# Fitting a minibinder to the loops of a phage head-tail adaptor

A glycine, the second of two in a row, sat in a loop of the head-tail adaptor of bacteriophage SPP1, here a sequence from an uncultured Caudovirales phage. Glycine has no side chain, so any partner meets its backbone directly. This protein was the target for a 91-residue minibinder.

Target sequence: MAVSQSATITAANTFTTPIQIIGWYNVSISRPSGVVGTLGGTTATVQRSFDNGVTWLDLKQWIVTAEEYGFEPEGSLIRVGVKTAQYVLSVNVRIGHEGGMTK

Starting binder: DNYEIIKIKDEEGNEIDLVFVDGLAIVEYYVDGDLVNVVYFEDLGKPYLYVAVANKKDDLLAKKLIELKSKDLEEIGKEAVKLINEVLKQR

All structures and binding effects described here came from computation, not from experiment. Each mutant was made from the best design so far, called the reference, and compared with it. The starting binder had no reliably predicted position on the target.

## The binder's loop and central strands

The first mutant carried D58->Y in a binder loop, where the aspartate had no assignable contacts. Predicted binding was reduced, and the change was dropped. The mutant could not be placed reliably either, so no contacts explained the decline.

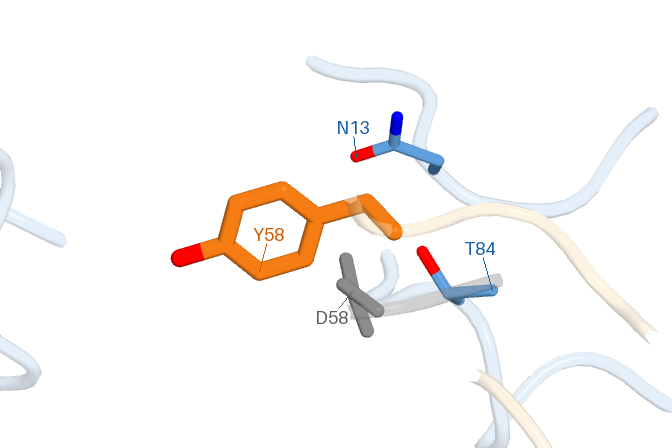
D58->Y near target N13 and T84, with the old side chain in gray, the new one in orange and target residues in blue. The close-ups each come from a single predicted structure, whose polar contacts are dashed; only those that persist from model to model count as bonds in the text.

I26->V/N37->R altered the binder's third and fourth strands, again at positions without established partners. Predicted binding was essentially unchanged, so the starting design remained the reference. Binder R37 hydrogen-bonded to target T43 and the backbone of G41 and lay against Q86, while binder V26 found no consistent partner. These contacts brought no clear advantage to the pair.

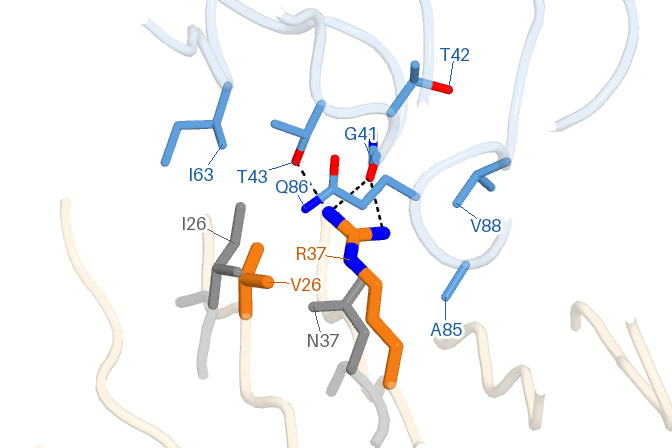
I26->V/N37->R with target G41, T43, I63 and Q86 among the surrounding residues.

N37->Y replaced the same binder asparagine, still without a defined partner, with tyrosine. Predicted binding improved greatly, and this mutant became the reference. The tyrosine formed hydrogen bonds to the backbone of target G41 and to both the backbone and side chain of T43, and it rested against T43, A85 and Q86. A rigid ring tipped with a hydroxyl probably suited this spot because it could join two target loops through packing and polar bonds at once.

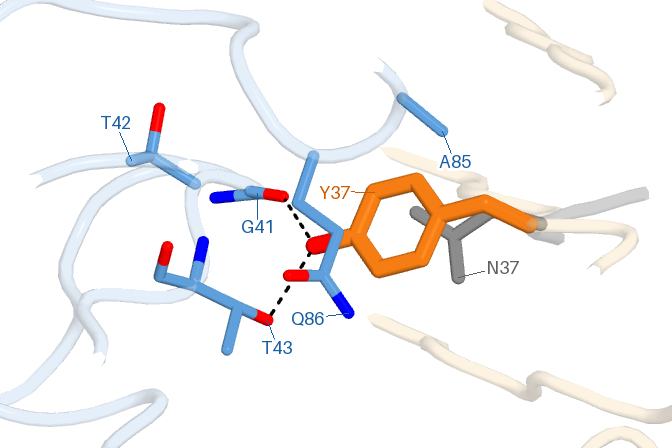
N37->Y beside target G41, T42, T43, A85 and Q86.

Y37->H put a smaller ring in place of the binder tyrosine that spanned those loops. The result was reduced predicted binding, and tyrosine stayed. Histidine still touched target A85 and Q86, but the hydrogen bonds to G41 and T43 disappeared and the binder shifted. New contacts from binder L24 and F41 apparently could not make up for the shorter reach.

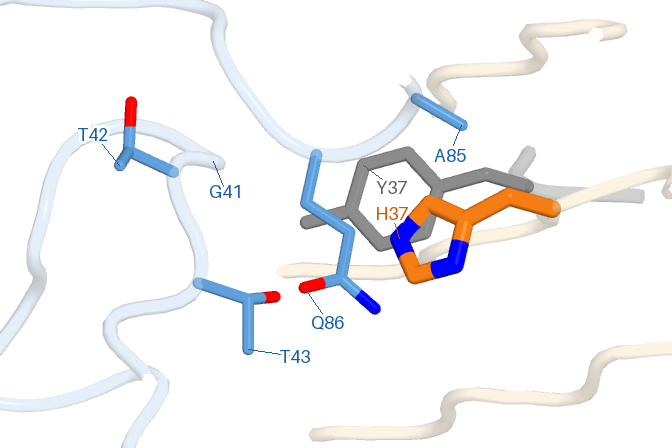
Y37->H with target G41 to T43, A85 and Q86.

L24->A shortened a leucine on the binder's third strand that only grazed target T38, G40 and G41. Predicted binding was sharply reduced, and the leucine was kept. The mutant no longer had a dependable placement on the target. Such faint contacts did not explain so large a loss, although the leucine may have helped support the binder's own sheet.

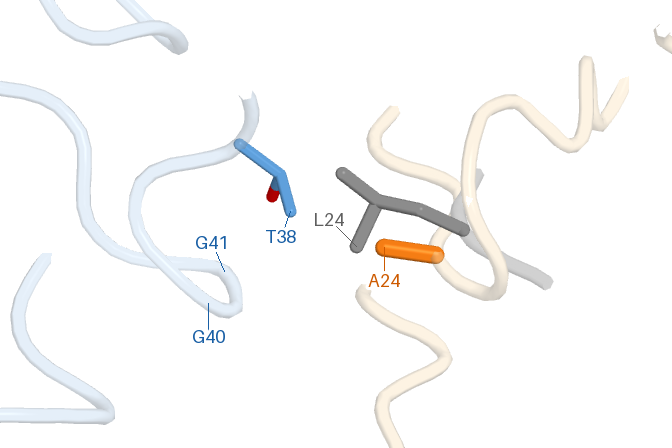
L24->A near target T38, G40 and G41.

## Around target T84 and Q86

E28->T/D58->N removed two negative charges from the binder. E28 had hydrogen-bonded to target Q86, while D58 had touched target K83 and T84 and hydrogen-bonded to the latter. Together the changes reduced predicted binding, and neither was retained. Binder T28 hardly reached Q86, whereas N58 bonded to target T84 and N13. Losing the glutamate's bond was a plausible cause, but the two effects could not be separated.

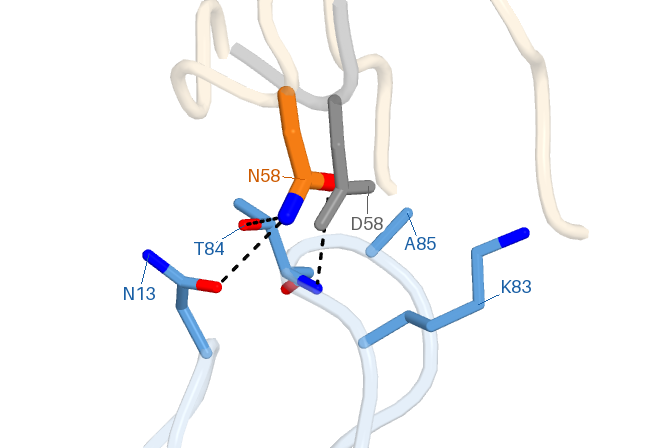
The D58->N change with target N13, K83, T84 and A85.

In the same binder loop, L60->S exchanged a leucine lying against target T84 for a small polar residue. This greatly reduced predicted binding, so the reference stood. No trustworthy bound arrangement emerged for the mutant. The leucine's nonpolar bulk may have covered the threonine's methyl group, held the binder loop in shape, or both.

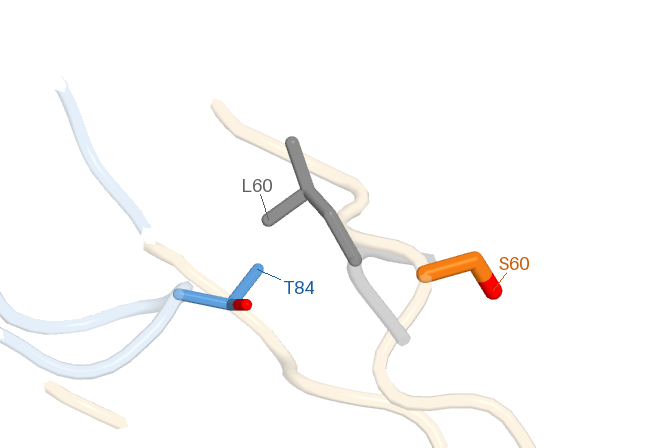
L60->S beside target T84, with the mutant laid onto the reference's pose.

Y37->S kept a hydroxyl but removed the binder ring that had met target T43, A85 and Q86 and carried a hydrogen bond to G41. Predicted binding was reduced, and the change was set aside. Serine bonded only to target Q86, and the binder moved, separating its F41 from target V88. A hydroxyl so close to the backbone seemed unable to bridge the two loops.

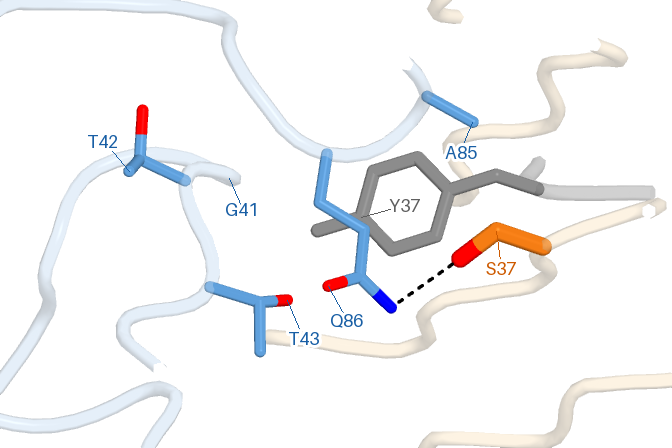
Y37->S among target G41, T42, T43, A85 and Q86.

## The target's glycine pair and neighboring loops

I26->V, this time alone, trimmed one carbon from a binder isoleucine that touched target G41 and I63. Predicted binding improved by a large margin, making this the new reference. Valine kept only the I63 contact, but binder L24 now reached target I63, binder V39 met target G41, and binder F41 met target G40. Binder D58 gave up its backbone-mediated bonds with target T84. The smaller residue probably let the sheet settle closer to the glycines, a benefit that had not been evident alongside arginine at binder position 37.

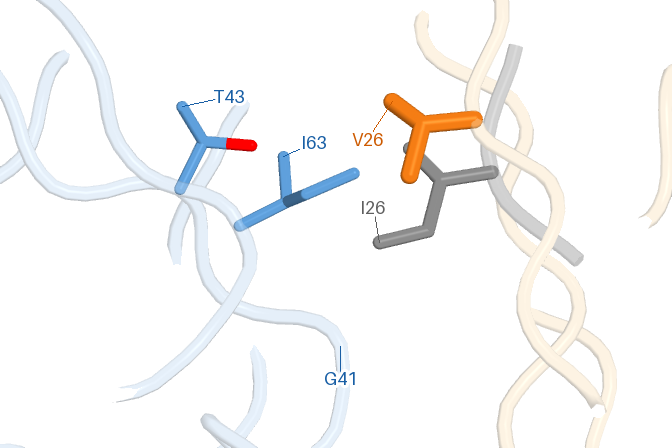
I26->V with target G41, T43 and I63.

F41->Y added a hydroxyl to the binder phenylalanine nestled among target G40, G41, V88 and L89. With it, predicted binding was reduced, and phenylalanine was retained. Tyrosine held on to V88 alone. Binder D58 regained contacts, but losses elsewhere included a salt bridge between binder D43 and target R31. The snug space beside the glycines likely had little room for a polar tip.

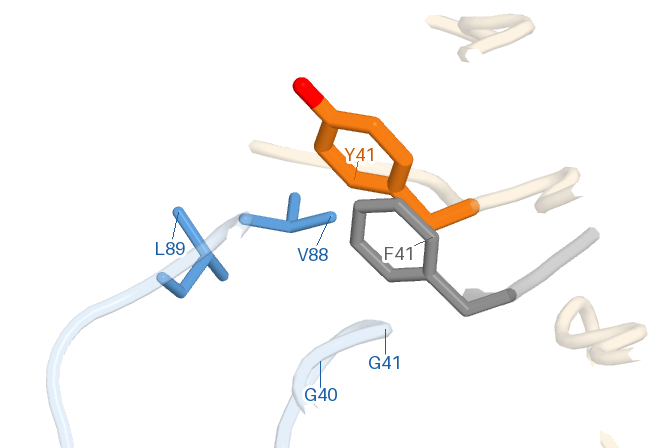
F41->Y beside target G40, G41, V88 and L89.

D58->F/L60->I changed two binder loop residues that leaned on target T84, the aspartate also hydrogen-bonding to it. Predicted binding was heavily reduced, and the pair was discarded. The binder's position became uncertain. The loss of a polar partner for T84 or the different branching of isoleucine could each have contributed.

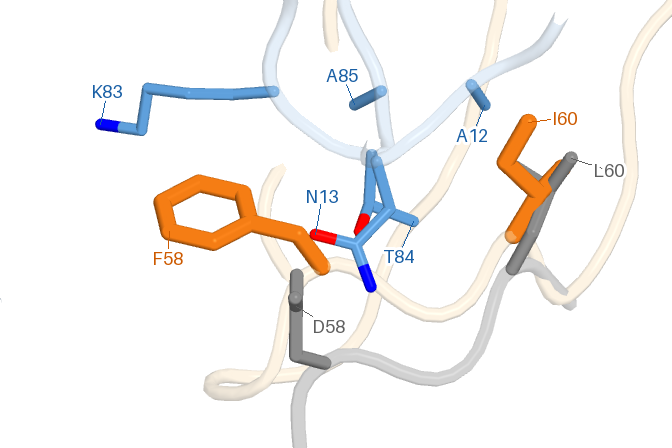
D58->F/L60->I laid onto the reference's pose, near target N13, K83, T84 and A85.

L24->M/Y37->T replaced both the binder leucine touching target I63 and the tyrosine engaging target G41, T43, A85 and Q86. A large reduction in predicted binding followed, and neither change was carried forward. Methionine contacted target I63 and V64, but threonine merely brushed A85. Loss of the tyrosine bridge would fit the earlier results at that position, though methionine may have shared the blame.

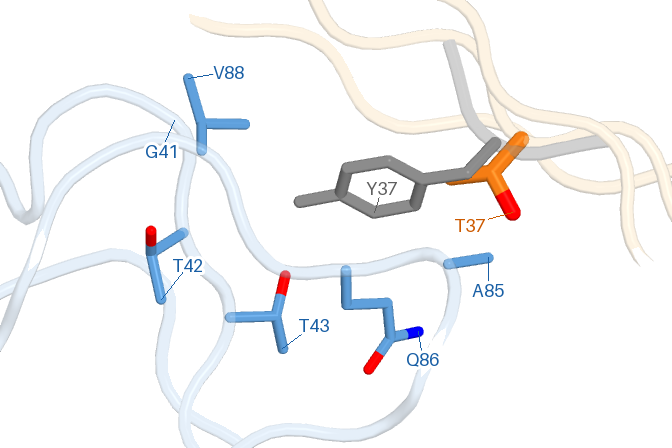
The Y37->T change with target G41 to T43, A85, Q86 and V88.

L24->F set an aromatic ring where the binder leucine met target I63. Predicted binding was again much reduced, leaving leucine in place. The phenylalanine lay against target T38 instead of I63. Taken with the alanine result, this suggested that the position depended on leucine's particular size and shape, beyond simply being nonpolar.

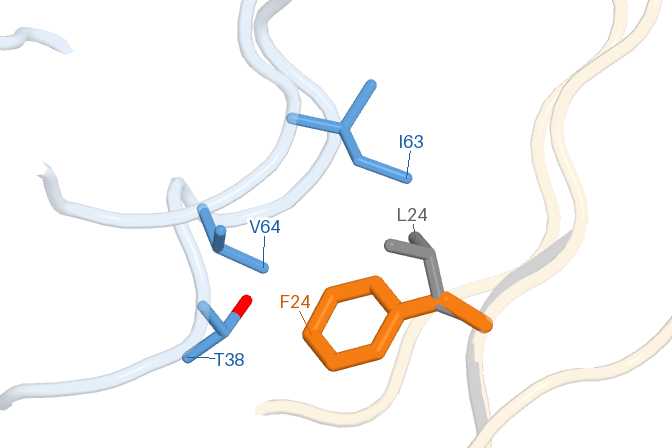
L24->F near target T38, I63 and V64.

## Across the sheet, from target I63 to V88

V39->S/Y50->N introduced two small polar residues into the binder. V39 had rested on target G41, while Y50 had touched target V88 and hydrogen-bonded to the backbone of Y87. The pair improved predicted binding, and both changes entered the reference. Serine kept the G41 contact and added a hydrogen bond to its backbone. Asparagine stayed against V88, and binder K63 took over bonding to the Y87 backbone. Better pairing with exposed target backbone was a likely reason, but neither change was tested alone.

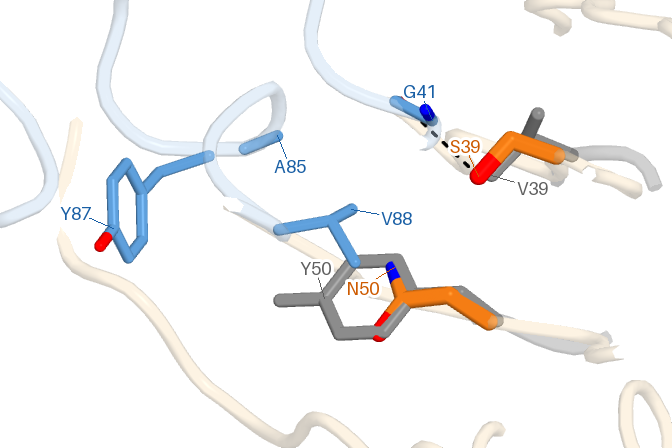
V39->S/Y50->N with target G41, A85, Y87 and V88.

V26->H swapped the binder valine beside target I63 for a larger, more polar ring. Predicted binding was reduced, so valine remained. Histidine still touched I63, but binder L24 lost its hold on that residue and binder D43 parted from target L89. As with isoleucine, extra bulk here probably kept neighboring side chains from settling in.

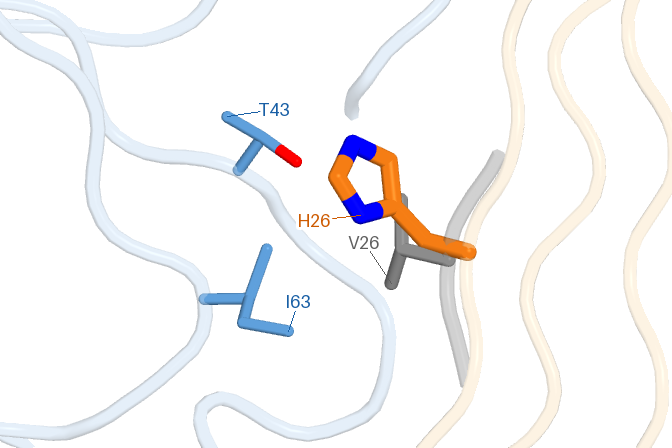
V26->H next to target T43 and I63.

N50->I placed a branched, nonpolar side chain where the binder asparagine contacted target V88. It strongly reduced predicted binding and was not kept. Isoleucine also contacted V88, yet binder S39 lost target G41 entirely, and binder Y37 lost its bond to the backbone of target T43. The branched shape may have nudged the sheet away from the glycine loop.

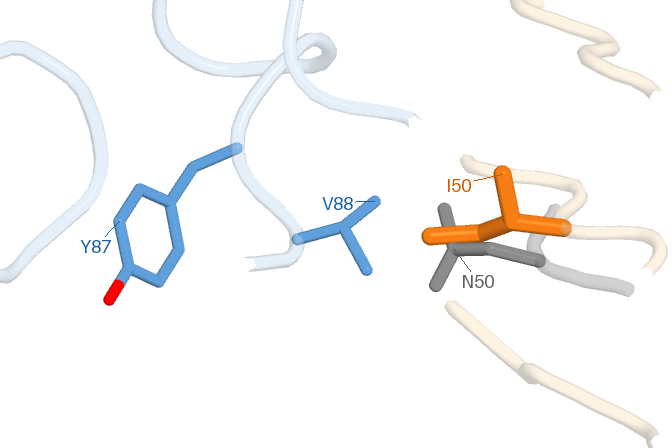
N50->I beside target Y87 and V88.

S39->W/L65->W put tryptophans in place of the binder serine bonded to target G41 and the leucine resting on target V88. Predicted binding was reduced substantially, and the reference was left as it was. No reliable complex was predicted. Crowding seemed likely with two such large rings, although it could not be pinned on either one.

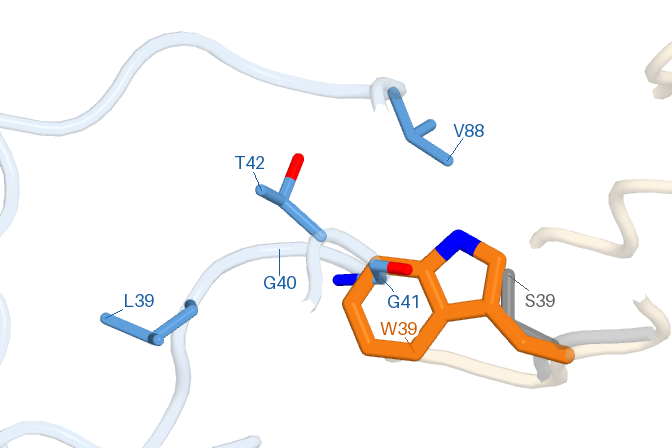
The S39->W change laid onto the reference's pose, near target G40, G41, T42 and V88.

## The interface as a whole

The best design overall was the reference established by V39->S/Y50->N, which differed from the start by I26->V/N37->Y/V39->S/Y50->N. Its predicted binding was greatly improved over the starting binder, and its interface was modelled with confidence.

Final binder: DNYEIIKIKDEEGNEIDLVFVDGLAVVEYYVDGDLVYVSYFEDLGKPYLNVAVANKKDDLLAKKLIELKSKDLEEIGKEAVKLINEVLKQR

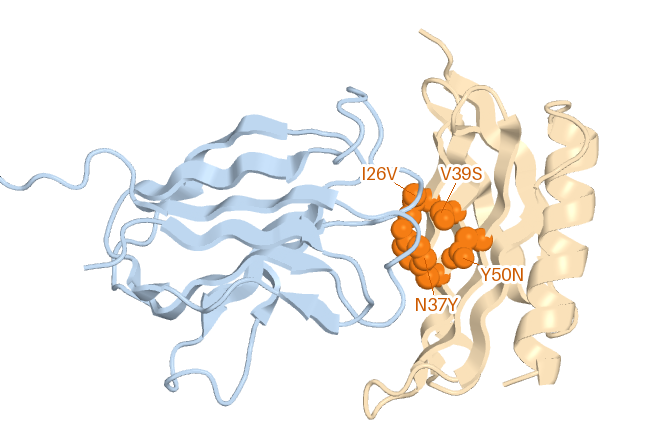
The final complex, with the target in pale blue, the binder in pale orange and side chains that differ from the start as orange spheres.

The predictions favored a sheet lying close to the target's glycine loop and offering hydrogen bonds to its backbone. Binder Y37 was central, linking target G41 and T43 to A85 and Q86 as histidine and serine did not. Around it, the preferred binder residues were a small valine at 26 and a leucine at 24, both against target I63, and a phenylalanine at 41 between the target glycines and V88 and L89. Small polar residues at binder positions 39 and 50 were favored as a pair.

The favored design also kept binder E28 bonded to target Q86, binder D58 bonded to target T84, binder K63 bonded to the target Y87 backbone and binder L65 against target V88. Leucine was preferred at binder position 60, even though it was not among the final contacts.

On the binder, the predictions argued against extra bulk at 26, a hydroxyl on the ring at 41, isoleucine at 50, tryptophans at 39 and 65 together, and either alanine or phenylalanine at 24. Every mutant that altered binder loop position 58 or 60 also had reduced predicted binding. Overall, they favored one long aromatic side chain bridging the target's loops, with neighbors compact enough to let the two surfaces meet.